# Reading mutations in a minibinder against a Sulfolobales protein

The target is a C2H2-type domain-containing protein from Sulfolobales, possibly just one domain of it.

Target sequence: MKPVDIKSLVNYVSLKILGGGDYLLNALEEYLVKGEGPAIVAHKYNISKHQLRGYAQRIIEKSGSEIRAKKVIPILQYLAEGIEPIVERNDNGVYTCKLCNTVVAREDTEEHVRKYHKDQLSLAIKKMMERLEEYKAKREKALVVTAS

Starting binder, 70 residues: NMSSKEIIELMEEMARLYFKQNKFSDFRKFLNELMKKNGGNITSEVRESYLIFMDIADEAEEELEEEESQ

A model of the two together, with the target as the first chain:
Amino acid sequence: MKPVDIKSLVNYVSLKILGGGDYLLNALEEYLVKGEGPAIVAHKYNISKHQLRGYAQRIIEKSGSEIRAKKVIPILQYLAEGIEPIVERNDNGVYTCKLCNTVVAREDTEEHVRKYHKDQLSLAIKKMMERLEEYKAKREKALVVTAS
Amino acid sequence: NMSSKEIIELMEEMARLYFKQNKFSDFRKFLNELMKKNGGNITSEVRESYLIFMDIADEAEEELEEEESQ
């Protein structure tokens, strides 16, 4: 039984990934689930500690607690499988939209996706929600197995 | 090498055995070792089953601990 605000989490994760944050869930797994230091994780993924802590705070808020966030992060990683960024960050930290072939300021990547690529965002959300429904159905069957 | 179906069926069989004995820590160890042994052939379906059984084991252990503390 997992009364989590799943749609809010799916919306958040989908937008972050499409906007060039495909590292998000891996970084959060290392930081929150595995307990790695924030400086080490931030350095590995080439982000600031402030960005990492902000991502963690947001996931914790949407999950309801740190304990719930730790449990949901691996599930979100599974649900988000195959979702690829529309905006990519290069080695120099420049963000480029692959569909528009334009440079996008780092702080504007998510708004760019929301404004110009609503179809791709809706599709990513739909794919994650479909995988979630499958996950829930299989979980119910697995519960029956454990009671046998 | 085991197919995805065979891996999942083994997870189910072992879940029945370990849950009857409330051996949730041992079951999680079994799941982790199974994933490690089959790492080159882990499908999305197997990974999903792993996540589900890990979550159910955590929940059952929490419920048992709550009952025993009363």
């Amino acid at each position: 039984m997992k009364p989590v605000d799943i749609k809010s989490l799916v919306n958040y994760v989908s937008l972050k990934i499409l906007g060039g944050g495909d590292y998000l869930l891996n970084a959060l797994e290392e930081y929150l689930v595995k307990g790695e230091g924030p400086a080490i994780v931030a350095h590995k993924y080439n982000i600031s500690k402030h960005q990492l802590r902000g991502y963690a705070q947001r996931i914790i808020e949407k999950s309801g607690s740190e304990i719930r966030a730790k449990k949901v992060i691996p599930i979100l990683q599974y649900l988000a499988e195959g979702i690829e960024p529309i905006v990519e960050r290069n080695d120099n930290g420049v963000y480029t939209c692959k569909l528009c072939n334009t440079v996008v300021a780092r702080e504007d990547t998510e708004e760019h996706v929301r404004k110009y690529h609503k179809d791709q965002l809706s599709l990513a959300i739909k794919k994650m929600m479909e995988r979630l429904e499958e996950y829930k159905a299989k979980r119910e069957k697995a519960l029956v197995v454990t009671a046998s | 090498n085991m197919s995805s179906k065979e891996i999942i069926e083994l997870m189910e069989e072992m879940a029945r055995l370990y849950f009857k004995q409330n051996k949730f820590s041992d079951f999680r160890k079994f799941l982790n070792e199974l994933m490690k042994k089959n790492g080159g052939n882990i499908t999305s379906e197997v990974r999903e089953s792993y996540l589900i059984f890990m979550d159910i084991a955590d929940e059952a252990e929490e419920e048992l601990e709550e009952e025993e503390s009363q």

All structures and binding effects here are computed estimates, not measurements.

The binder docks mainly through its third helix. Its E48, L51, I52, F53 and I56 cover a target surface formed by P74, Y78, Y135, K138, R139, A142, L143 and T146. Salt bridges join binder R47 to target E81, E48 to K138, D55 and E59 to R139, and E62 to K71. From the first helix, E12 and R16 rest against target V145, and F19 against T146.

Each variant mutates the best binder so far, called the template, and is compared with it.

## F53L

Q: Is F53L predicted to be beneficial, detrimental or neutral?

A: Roughly neutral, so the template stays. Phenylalanine lies against target A142 and T146, while the smaller leucine only grazes T146. New contacts from binder A15 and R16 around target V145 and T146 may offset this and small losses elsewhere.

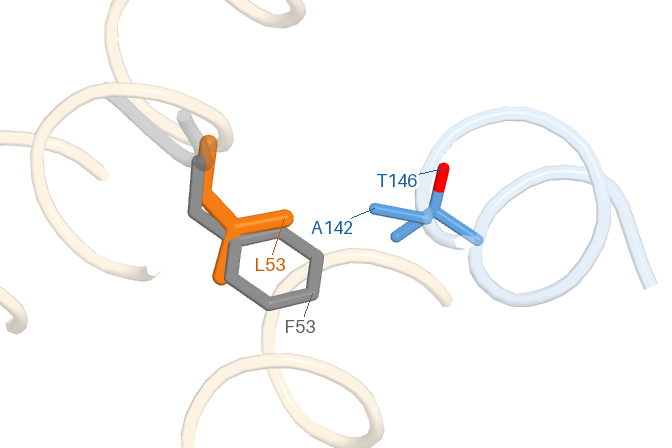
F53L beside target A142 and T146, with the old side chain gray, the new one orange and target residues blue. Here and below, any dashes link polar atoms that lie close in one sampled model; a bond that most other predictions lack is treated as absent in the text.

## F19N + F53L + I56Y

Q: Is complex formation favoured or disfavoured by F19N + F53L + I56Y?

A: Strongly disfavoured in the prediction, with no reliable docking. Since F53L alone is tolerated, suspicion falls on the polar asparagine by target T146, the bulky tyrosine by A142 and L143, or the combination.

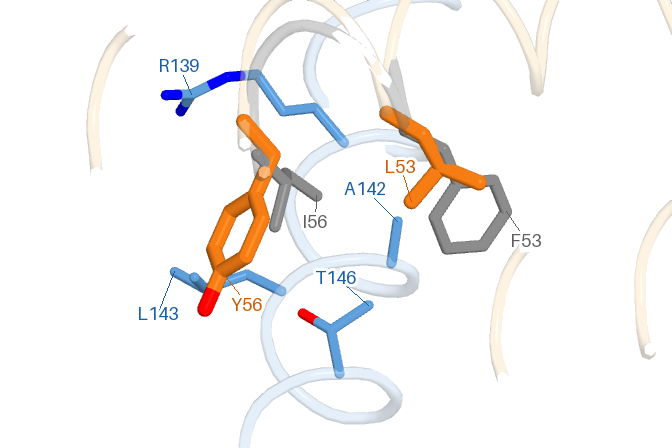
I56Y and F53L with target R139, A142, L143 and T146.

## E45D + L51E + E62P

Q: What is the predicted effect of E45D + L51E + E62P on binding?

A: Negative. Binder position 51 trades nonpolar contact with target P74 for a charge that hardly reaches it. Proline, a poor helix former, removes the salt bridge to target K71, and D45 loses a faint touch on K138. Binder R47's bridge to target E81 also disappears.

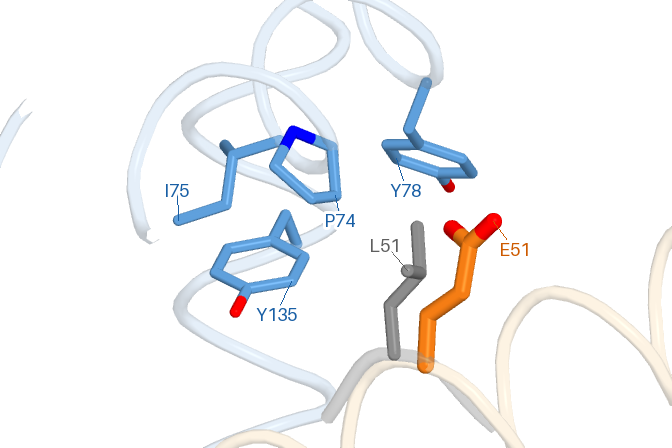
L51E with target P74, I75, Y78 and Y135.

## R16Y + D55N + E59R

Q: Suppose R16Y + D55N + E59R were introduced. What would happen to binding?

A: It would probably weaken greatly, as no dependable complex emerges. Both acids paired with target R139 vanish, and the new arginine may repel it. The tyrosine beside target V145 could also contribute.

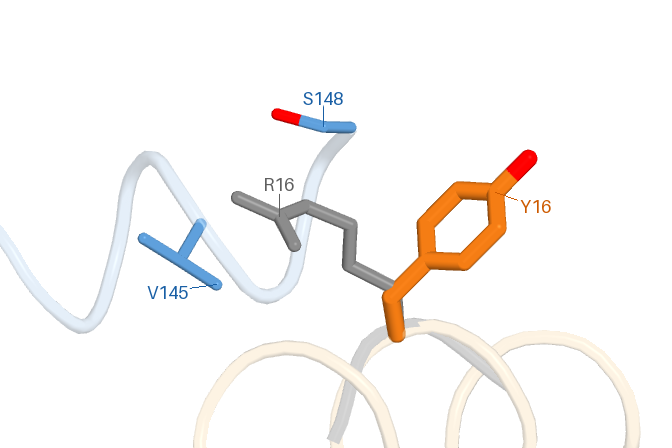
R16Y near target V145 and S148, overlaid on the template's pose.

## L51Q + I52F + I56F

Q: Briefly, how does L51Q + I52F + I56F change predicted binding?

A: It erodes binding severely, leaving the binder's placement uncertain. The isoleucines fit against the target helix running through Y135, R139 and L143, where rings may be too large. Glutamine also puts a polar group by target P74.

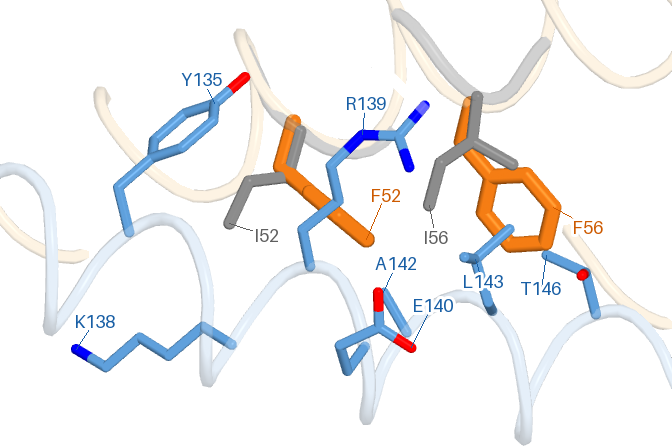
I52F and I56F along target Y135, R139 and L143, overlaid on the template's pose.

## E45F

Q: Which label fits the prediction for E45F: beneficial, detrimental or neutral?

A: Highly detrimental, with no trustworthy docking. Binder E45 merely brushes target K138, so its contacts do not explain the size of the effect.

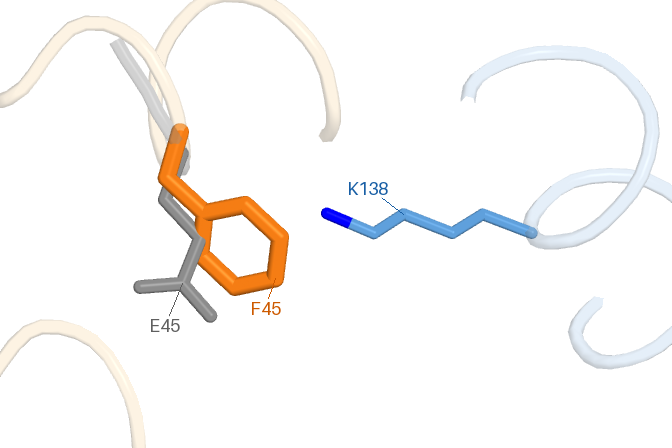
E45F near target K138, overlaid on the template's pose.

## E12K + A15N + E48Y

Q: Does E12K + A15N + E48Y favour or disfavour the modelled complex?

A: It strongly disfavours it, and no clear binding mode remains. Binder E48 sits among target Y78, Y135 and K138, where tyrosine may be crowded. The charge reversal by target V145 and the larger residue by T146 cannot be ruled out.

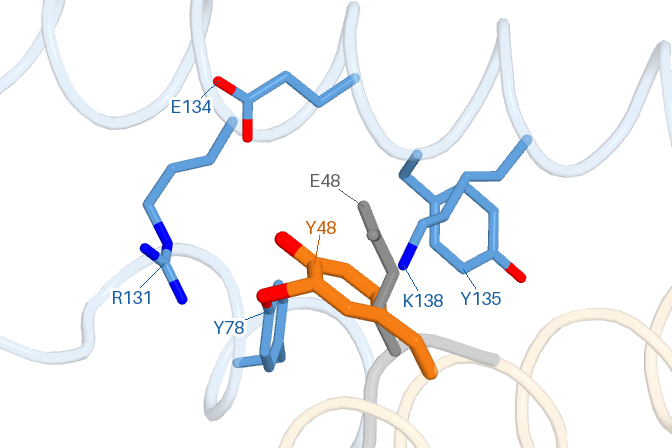
E48Y with target Y78, E134, Y135 and K138.

## R16Q + F19Y + I52K

Q: What is the expected effect of R16Q + F19Y + I52K on binding?

A: Very negative, with docking unresolved. Lysine replaces a nonpolar residue beside target K138 and R139, so repulsion is plausible. The changes facing target V145 and T146 may share responsibility.

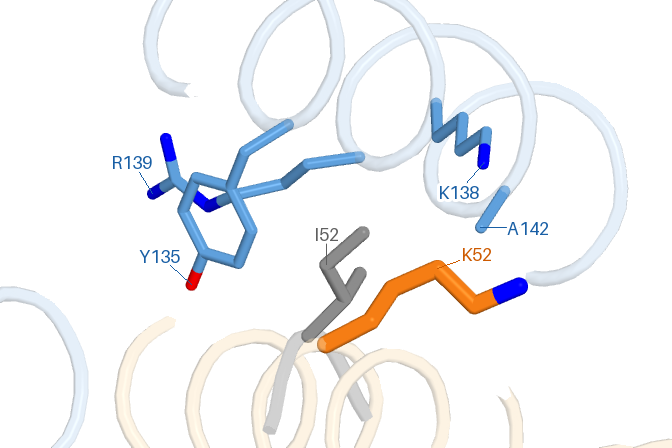
I52K with target Y135, K138, R139 and A142.

## F53Y

Q: Suppose the binder carried F53Y. What would happen to binding?

A: It would likely improve, and this variant becomes the template. Tyrosine meets target A142 and T146 just as phenylalanine does. Its hydroxyl may suit a partly exposed site, but the contacts reveal no cause for the gain.

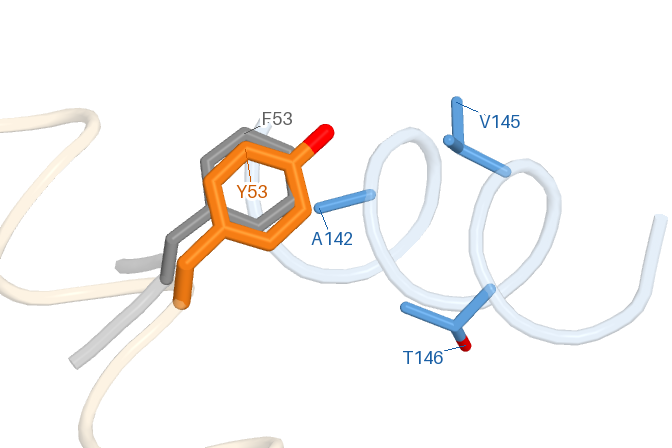
F53Y with target A142, V145 and T146.

## L51S

Q: How does L51S change predicted binding?

A: It erodes binding sharply, and no credible complex forms. Leucine nestles against target P74 and Y78 in this template. Serine is short and polar, so this lone mutation suggests that nonpolar contact here matters.

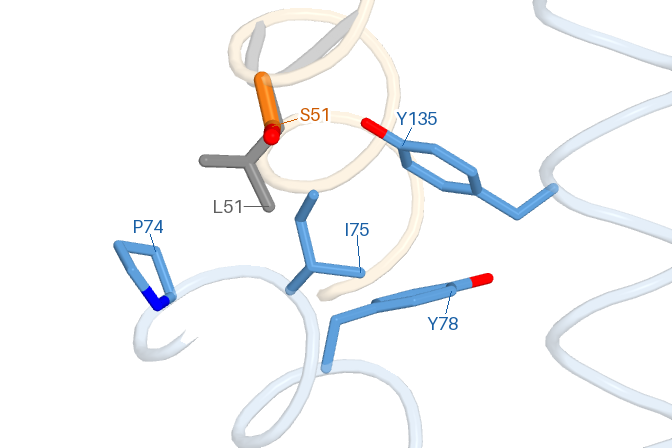
L51S near target P74, I75, Y78 and Y135, overlaid on the template's pose.

## E12D + R16S + E48R

Q: Is E12D + R16S + E48R expected to be beneficial, detrimental or neutral?

A: Heavily detrimental, with no settled placement. Arginine brings a like charge to target K138, formerly a salt-bridge partner. The shorter residues at binder positions 12 and 16 may also uncover target V145.

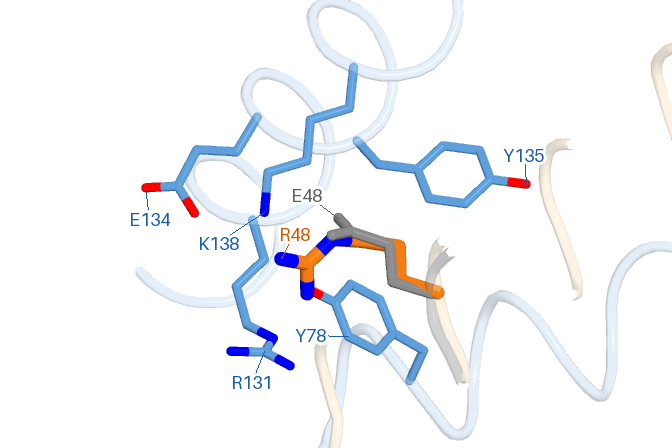
E48R near target Y78, Y135 and K138, overlaid on the template's pose.

## E48L + I52V + D55Q

Q: Is complex formation favoured or disfavoured by E48L + I52V + D55Q?

A: Strongly favoured in the prediction, giving a new template that retains Y53. L48 gives up a hydrogen bond and a salt bridge but lies against target Y78, E134, Y135 and K138, whose rings and side-chain carbons can suit leucine. V52 keeps isoleucine's partners with less bulk.

Q55 exchanges the bridge to target R139 for hydrogen bonds to Y135 and the K71 backbone, and touches I75. Binder L51 also gains target Y135, and I56 gains T146. This suggests a closer fit, though no single mutation can be credited.

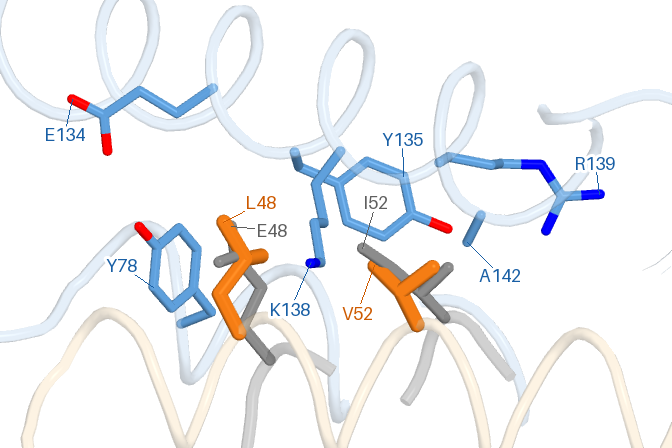
E48L and I52V with target Y78, E134, Y135, K138 and R139.

## S49V + Q55E + E59Q

Q: How does S49V + Q55E + E59Q affect predicted binding?

A: Negatively. E55 takes over the bridge to target R139 from position 59 but loses glutamine's contacts with K71, I75 and Y135, perhaps because a carboxylate cannot donate hydrogen bonds. V49's contact with target K138 and new salt bridges from binder E12 and E45 apparently fail to compensate.

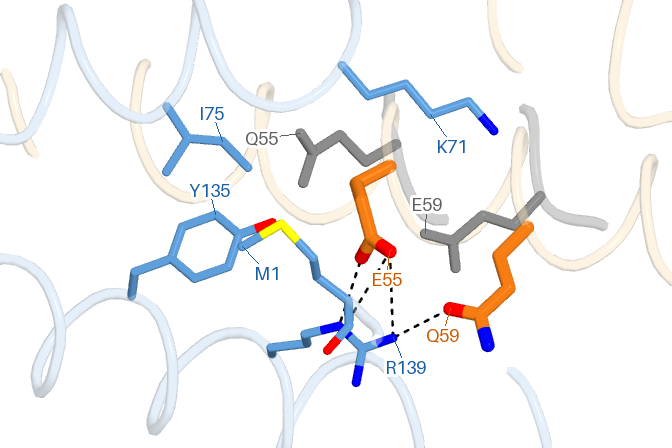
Q55E and E59Q with target K71, I75, Y135 and R139.

## F19N + L51W + I56L

Q: If F19N + L51W + I56L were introduced, what would happen to binding?

A: It would probably weaken greatly. N19 still touches target T146, but W51 keeps P74 while losing Y135, and L56 shifts from T146 toward R139. Binder Q55 loses target K71 and I75, suggesting that the altered shapes disturb the fit nearby.

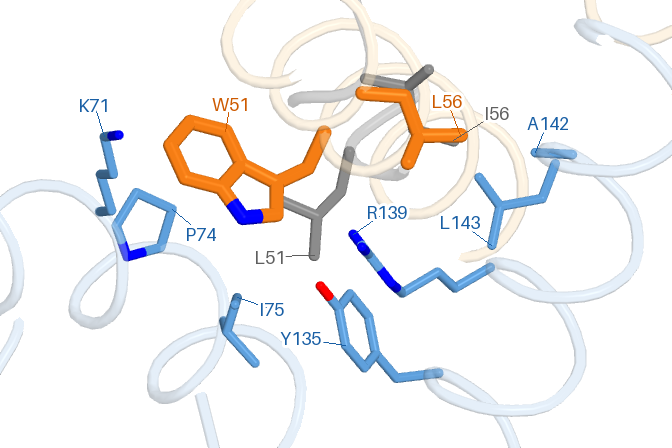
I56L and L51W with target P74, Y135, R139, A142 and L143.

## R16L + R47K + L48I

Q: Briefly, how does R16L + R47K + L48I change modelled binding?

A: It erodes binding badly, with no convincing docking. Lysine may reach target E81 less well than arginine, and isoleucine, branching nearer the backbone, may fit poorly between Y78 and Y135. The leucine by target V145 is another possible cause.

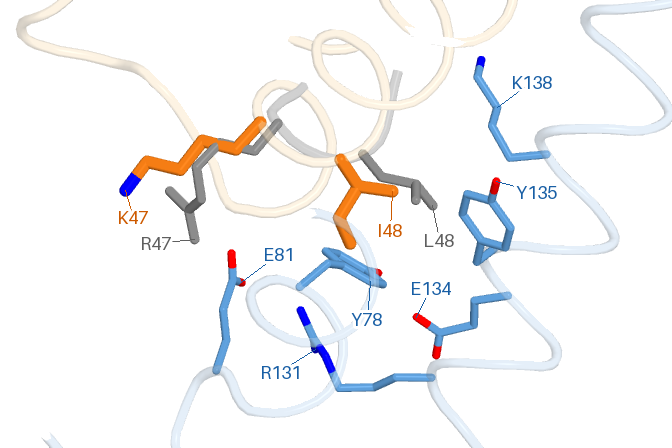
L48I and R47K near target Y78, E81 and Y135, overlaid on the template's pose.

## R16Y + S49W + Y53I

Q: Is R16Y + S49W + Y53I predicted to be beneficial, detrimental or neutral?

A: Severely detrimental, leaving the complex ill-defined. Large rings arrive beside target V145 and K138, while the ring covering A142 and T146 goes. Crowding, lost contact or both could be responsible.

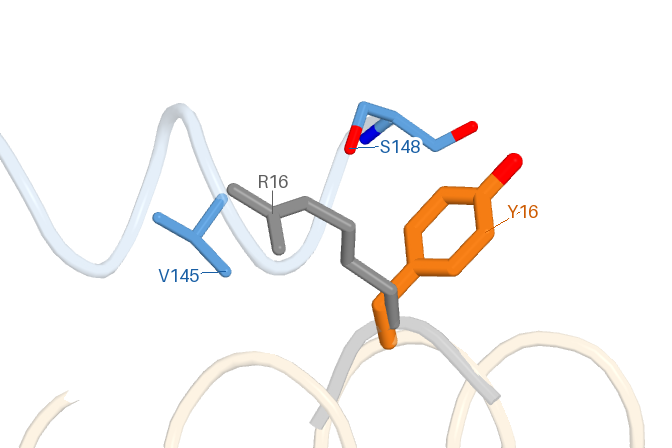
R16Y beside target V145 and S148, overlaid on the template's pose.

## What this target wants

The best design carries E48L + I52V + F53Y + D55Q. It has a confidently modelled interface and is predicted to bind far better than the start.

Final binder: NMSSKEIIELMEEMARLYFKQNKFSDFRKFLNELMKKNGGNITSEVRLSYLVYMQIADEAEEELEEEESQ

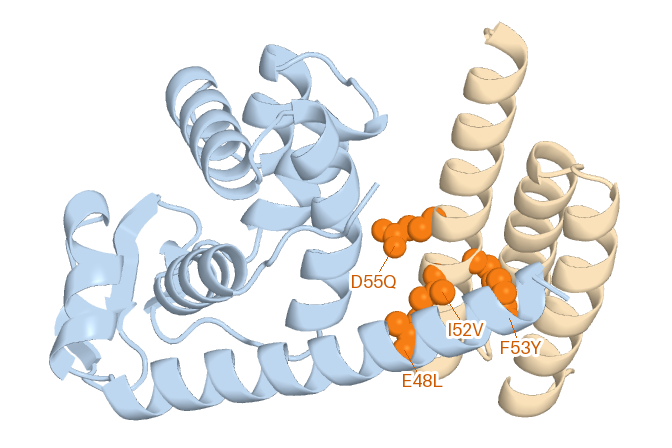
The final complex, with the target pale blue, the binder pale orange and the mutated side chains as orange spheres.

The predictions favour a third helix with a core of modest nonpolar side chains: L48 by target Y78 and Y135, L51 by P74, V52 by Y135 and R139, and I56 by A142 and L143. They prefer tyrosine at binder position 53, over target A142 and T146, and glutamine at 55, hydrogen bonding to Y135 and the K71 backbone.

Around this core, the favoured design keeps binder R47 paired with target E81, E59 with R139 and E62 with K71, while E12, R16 and F19 cover target V145 and T146.

The predictions argue against serine at binder position 51 and phenylalanine at 45, each tested alone. Less certainly, because the mutations come in groups, they discourage large rings at 48, 51, 52 and 56, and positive charges facing target K138 or R139.